# Reading a nanobody interface on an IPT/TIG domain

The surface this nanobody covers is a largely nonpolar patch of strands and loops, where phenylalanines and prolines lie beside stretches of exposed backbone. It belongs to an IPT/TIG domain-containing protein from Actinomycetes.

Target sequence: MPTLISVTPNTGPVTGGTAVTITGTGFTGATGVFFGFLPAVSFTVNSDTQITAITPVGFGPAPVTVTGPGGIAGGVFFIYS

Starting nanobody: QLQLVESGGGLVQAGGSMRLSCAASGTDYDDLMGWHRQAPGKQRELVARIFKDRTEYDDSVKGRFTISRDNTKNTVYLQMNSLKVEDTAVYYCAAYVRRSPDSTYLDEYWGQGTQVTVSS

All structures and binding effects here are predicted by computation, and none has been measured. Residues are numbered sequentially along each chain, without an antibody numbering scheme.

Of the nanobody's three binding loops, CDR1 touches the target's P61, CDR2 covers F37 and the stretch from F59 to A62, and CDR3 reaches N10, P61, F77 and I79. Each trial makes one change to the parent sequence, meaning the best design so far, and is judged against it.

## CDR1 and CDR3 around the target's P61 and F77

What does Y96I do in CDR3? It ranks worse, so the starting design remains the parent sequence. The tyrosine rests against the target's F77, and removing its ring may cost a useful aromatic contact. The variant has no reliable modelled pose, so its own contacts are unknown.

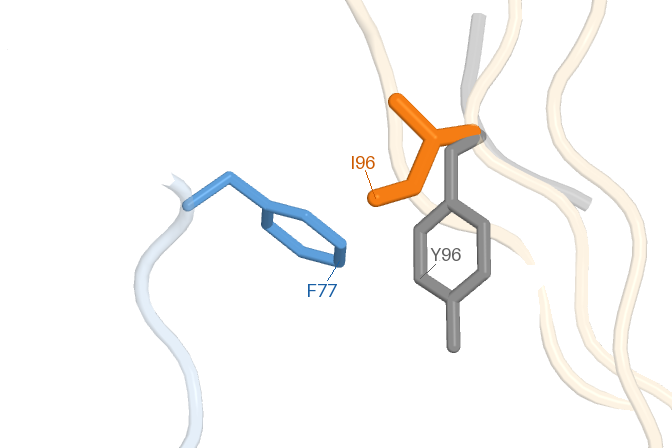
Y96I, laid onto the parent's pose near the target's F77, with the old side chain gray, the new one orange and target residues blue. Only one of the repeated predictions is pictured each time, with dashes for its possible hydrogen bonds; the description keeps to bonds found in a majority of the models.

How does L32Y fare in CDR1? It is predicted to stabilize the complex and is carried forward. Leucine touches only the target's P61, whereas tyrosine spans P61 and F77. The broader ring probably covers this nonpolar surface better, even though the binder's E108 loses contact with F77.

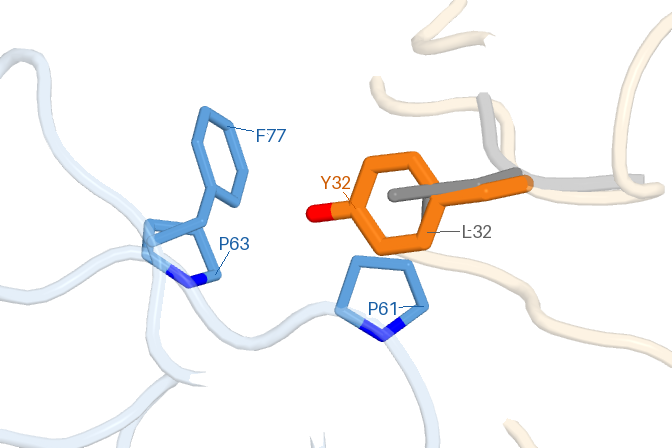
L32Y beside the target's P61, P63 and F77.

What does Y96I do with Y32 in place? This time it ranks better and joins the parent sequence. Isoleucine keeps the contact with the target's F77 and adds P61. Elsewhere, the binder's E108 regains F77, while its Q43 leaves the target's M1.

Only position 32 separates this trial from the first, so the value of I96 depends on its neighbor. Perhaps two tyrosines crowd each other around F77, and a compact branched side chain relieves the strain.

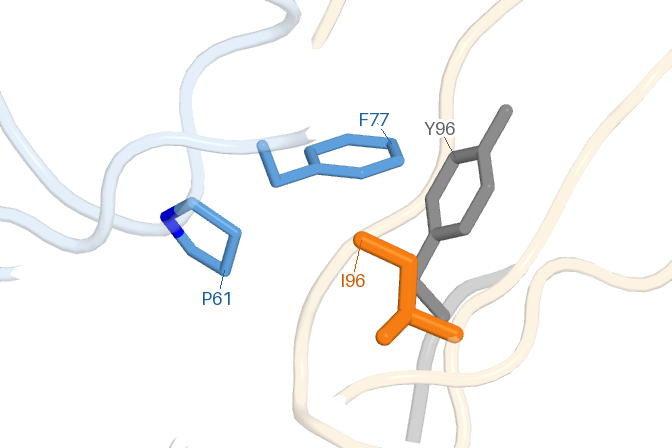
Y96I with the target's P61 and F77.

## CDR2 along the target's F37 and F59 loops

What follows from E56K, a charge reversal in CDR2? Predicted binding diminishes sharply, and the change is dropped. Lysine still lies against the target's F37 and F59, but glutamate's hydrogen bond to the F37 backbone is gone. A carboxylate can accept a bond from a backbone NH and lysine's amine cannot, which may explain the loss. New framework contacts, from Q43 to the target's G71 and from L46 to its G36, do not compensate.

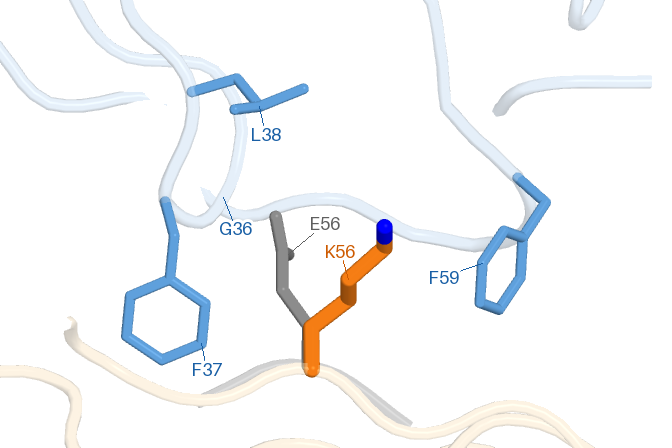
E56K among the target's G36, F37, L38 and F59.

Does T55F, one position earlier, make a difference? The ranking is about the same, and T55 stays. Threonine and phenylalanine both merely graze the target's F59, so the added ring appears to find little to cover.

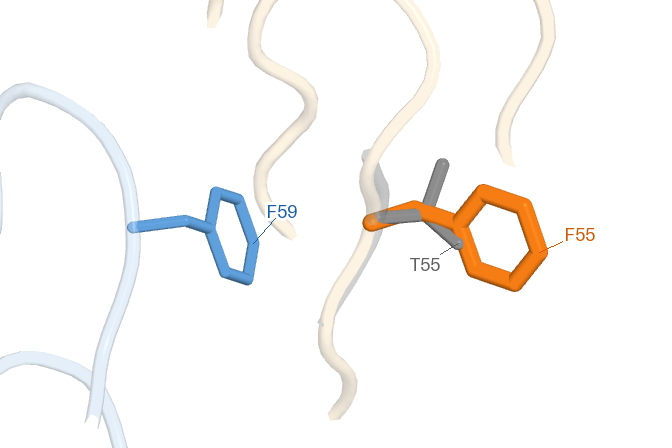
T55F near the target's F59.

## The backbone around the target's P61, and the edge at N10

How about Y32Q, back in CDR1? It is predicted to boost binding, and the parent sequence now carries Q32 and I96. Tyrosine touches the target's P61, P63 and F77 at this stage. Glutamine keeps only P61, but also forms a hydrogen bond to its backbone.

Elsewhere, the binder's E56 gains the target's G36 and its L106 gains P61, while its T104 loses a hydrogen bond to the target's N10. A well-placed polar bond, along with these adjustments, seems to outweigh the ring's wider coverage.

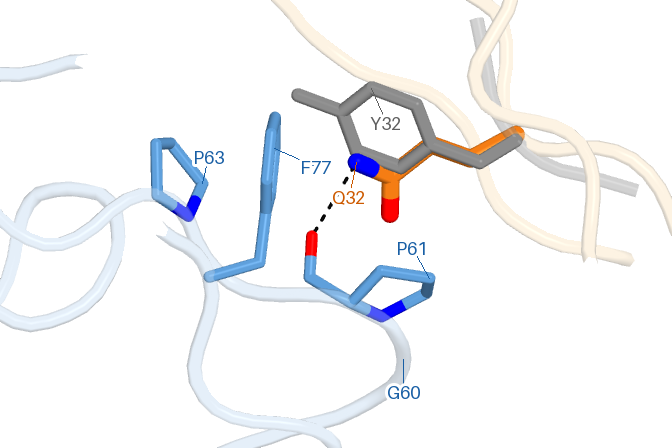
Y32Q with the target's G60, P61, P63 and F77.

What happens with R49Y in CDR2? It ranks far worse, and R49 is retained. Arginine donates hydrogen bonds to the backbone of the target's F59 and P61 while lying along F59, A62 and P63. The variant cannot be placed with confidence, but a rigid ring with a single hydroxyl is unlikely to reproduce that arrangement.

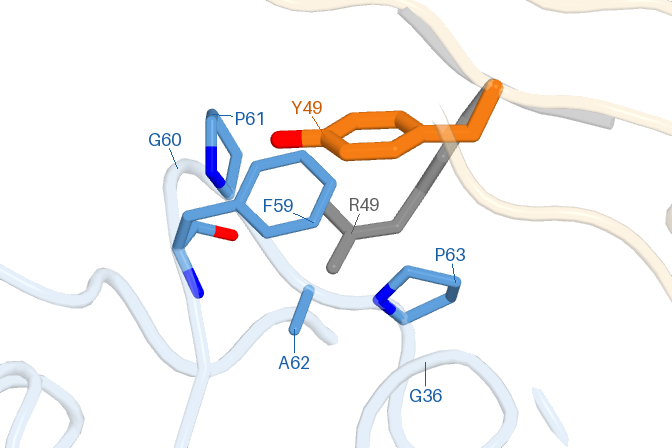
R49Y, laid onto the parent's pose, with the target's G36 and F59 through P63.

What is the effect of T104S in CDR3? Predicted binding is essentially unchanged, so the parent sequence keeps threonine. Both residues bond to the target's N10 through their own backbone, an interaction that evidently does not need threonine's methyl group.

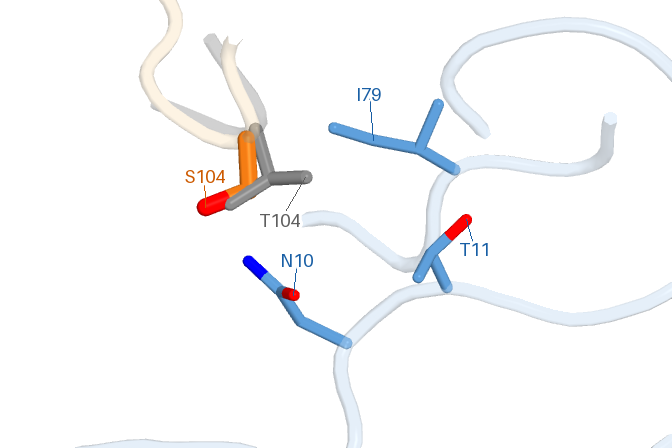
T104S beside the target's N10, T11 and I79.

How does CDR1 respond to Q32W? The change is predicted to destabilize the complex greatly and is set aside. Tryptophan preserves the hydrogen bond to the target's P61 backbone and adds contacts with P63 and F77. However, the binder's E56, T104 and L106 lose their respective contacts with the target's G36, N10 and P61. The bulky double ring may shift the rest of the interface, so that local gains come at a greater cost elsewhere.

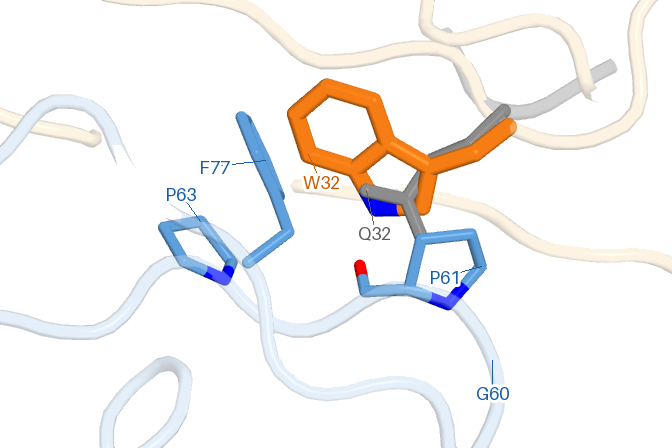
Q32W with the target's G60, P61, P63 and F77.

Where does F51S in CDR2 land? It ranks far worse than the parent sequence, which keeps F51. The phenylalanine lies across the target's F59, G60 and P61, and glycine's lack of a side chain lets a flat ring come close. Small, polar serine probably leaves that surface uncovered, though there is no dependable pose to confirm it.

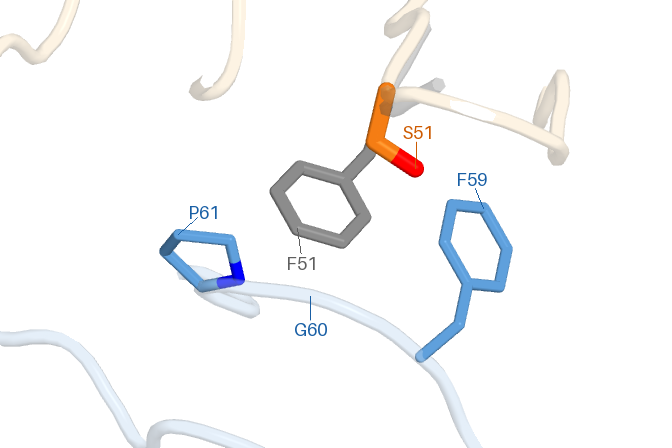
F51S, laid onto the parent's pose, with the target's F59, G60 and P61.

And R49L, in the same loop? A large drop in predicted binding rules it out. Leucine could offer nonpolar contact, but its side chain cannot make arginine's hydrogen bonds to the target's F59 and P61 backbone. Its pose is uncertain, as tyrosine's is, and together the two suggest that this site needs both reach and hydrogen-bond donors.

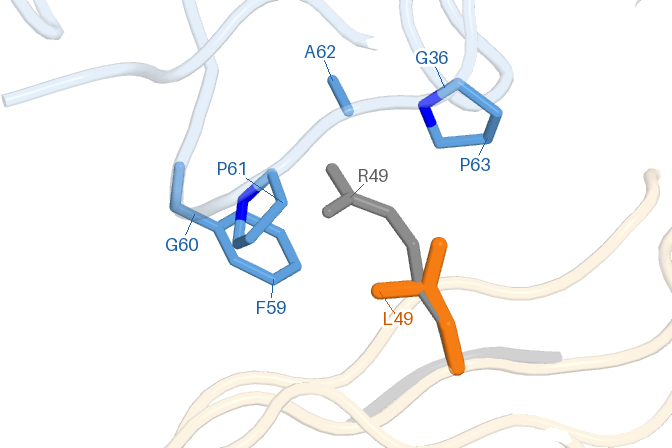
R49L, laid onto the parent's pose, with the target's G36 and F59 through P63.

## The CDR2 and CDR3 flanks

What comes of E56D, which keeps the charge on a shorter side chain? It is predicted to destabilize the complex severely, and E56 stays. Aspartate touches the target's F37 and F59 but loses G36 and the hydrogen bond to the F37 backbone. The binder's R49, I96 and T104 also lose contact with the target's A62, P61 and N10, respectively. Negative charge alone seems insufficient without the length to put it in place.

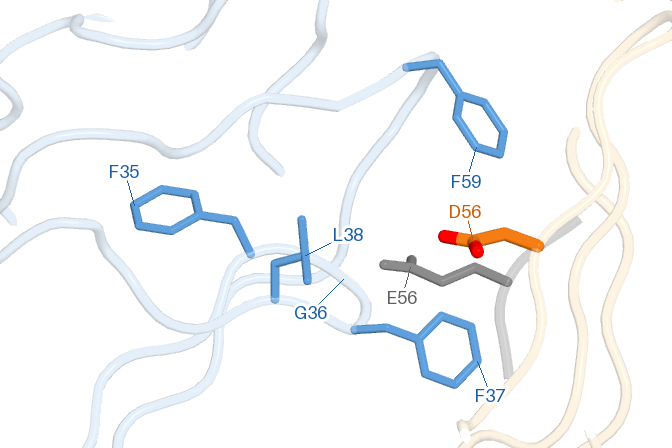
E56D with the target's F35 through L38 and F59.

How does T104V compare in CDR3? It ranks worse and is not kept. Valine resembles threonine in shape, yet it only brushes the target's N10 and I79, and the backbone bond to N10 disappears. Since serine preserves that bond, a side-chain hydroxyl may help hold this part of the loop in position.

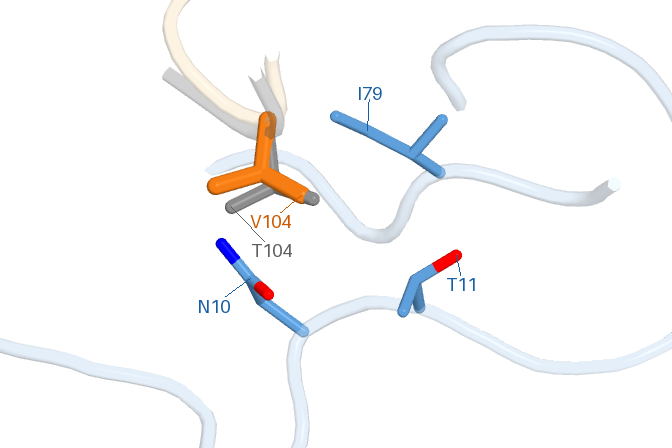
T104V near the target's N10, T11 and I79.

What does R54D bring to CDR2? It is predicted to diminish binding greatly, so arginine remains. R54 leans on the target's F59, where a long, positively charged side chain suits an aromatic ring. Aspartate is short and negative, but with no trustworthy pose or other variant here, the effects of length and charge cannot be separated.

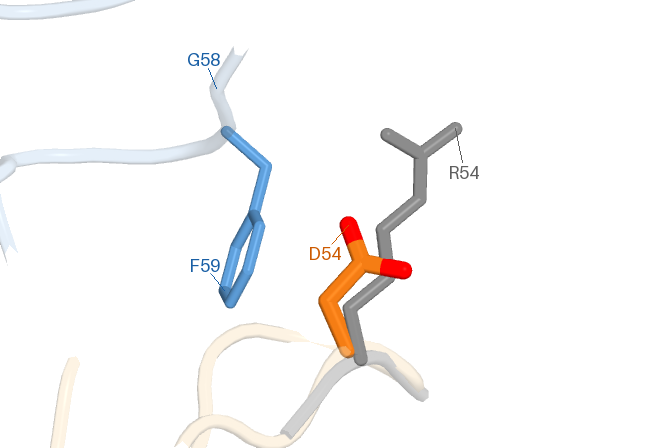
R54D, laid onto the parent's pose, with the target's G58 and F59.

How does the aromatic change E56F perform? It ranks far worse and is discarded. A ring might seem a natural partner for the target's F37 and F59, but it cannot supply glutamate's hydrogen bond to the F37 backbone. That is a plausible cause, although the variant's placement is unresolved.

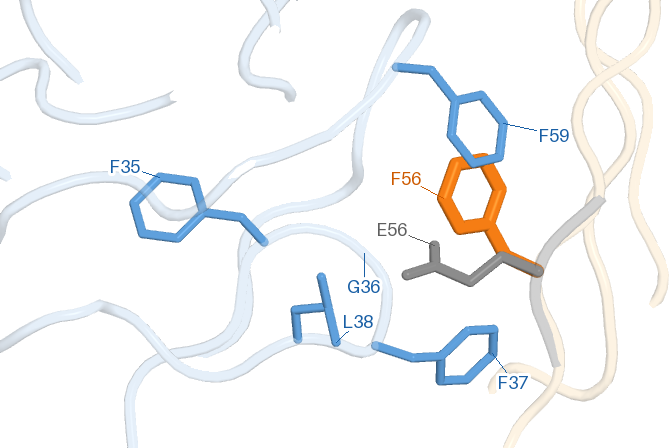
E56F, laid onto the parent's pose, with the target's F35 through L38 and F59.

What about E108W in CDR3? The ranking hardly moves, and the parent sequence stands. Tryptophan sits against the target's F77 as glutamate does, while the binder's I96 loses the target's P61 and its T104 loses the bond to N10. Any benefit from the ring may be offset by those losses, but the contacts do not settle the matter.

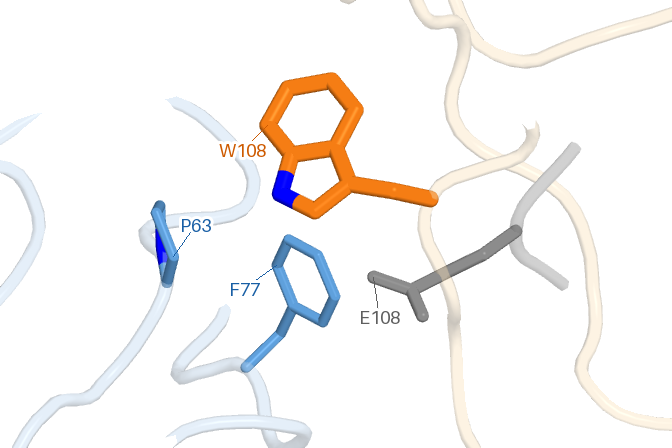
E108W beside the target's P63 and F77.

What does E56Q do, with similar length and no charge? Predicted binding falls steeply, and glutamate is kept. Glutamine stays against the target's F37 and F59 but lacks the G36 contact and the F37 backbone bond. The binder's T104 gains side contact with the target's N10, and its L106 loses P61. An amide can accept hydrogen bonds in principle, so this site appears to need the stronger, charged acceptor.

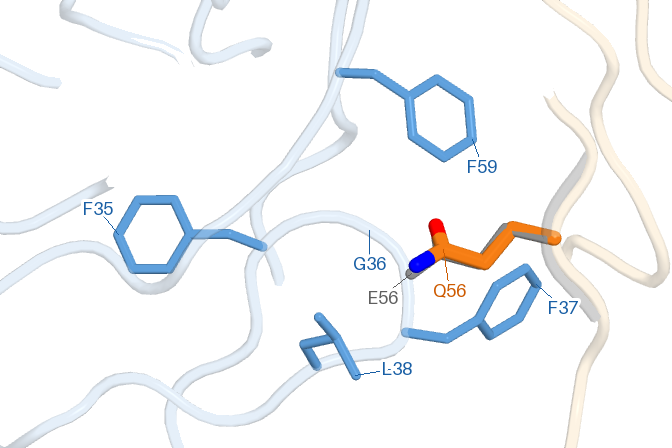
E56Q with the target's F35 through L38 and F59.

## The interface as a whole

The best design is L32Q/Y96I, with position 32 reached by way of tyrosine. It ranks far better than the start, and its interface is predicted with moderate confidence.

Final nanobody: QLQLVESGGGLVQAGGSMRLSCAASGTDYDDQMGWHRQAPGKQRELVARIFKDRTEYDDSVKGRFTISRDNTKNTVYLQMNSLKVEDTAVYYCAAIVRRSPDSTYLDEYWGQGTQVTVSS

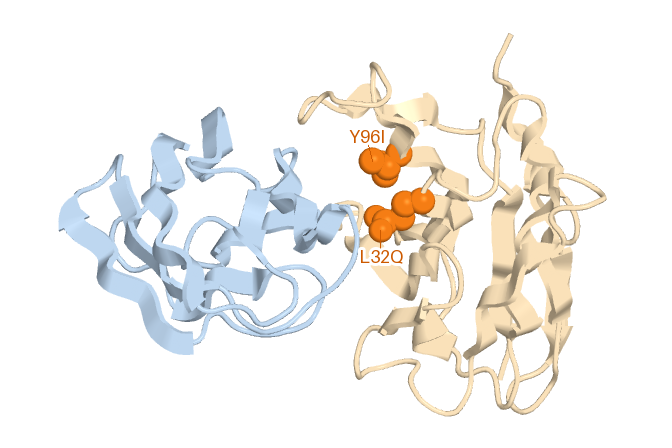
The whole final complex, with the target pale blue, the binder pale orange and side chains that differ from the start as orange spheres.

The predictions favor a binder that covers this target's rings while also bonding to its exposed backbone. CDR2 carries much of that load: R49 donates bonds to the target's F59 and P61, E56 reaches the F37 backbone with a full-length carboxylate, F51 lays a ring over F59 through P61, and R54 rests on F59. Every replacement tried at these binder positions ranks far worse.

Around the target's P61 and F77, the favored pairing is a hydrogen-bonding glutamine at binder position 32 and a compact, nonpolar isoleucine at 96, best chosen together. Position 104 does better with threonine or serine than with valine, and the rings tried at 55 and 108 bring no clear gain. The predictions argue against tryptophan at 32, serine at 51, aspartate at 54, and any trade of the backbone bonds from 49 or 56 for more hydrophobic surface.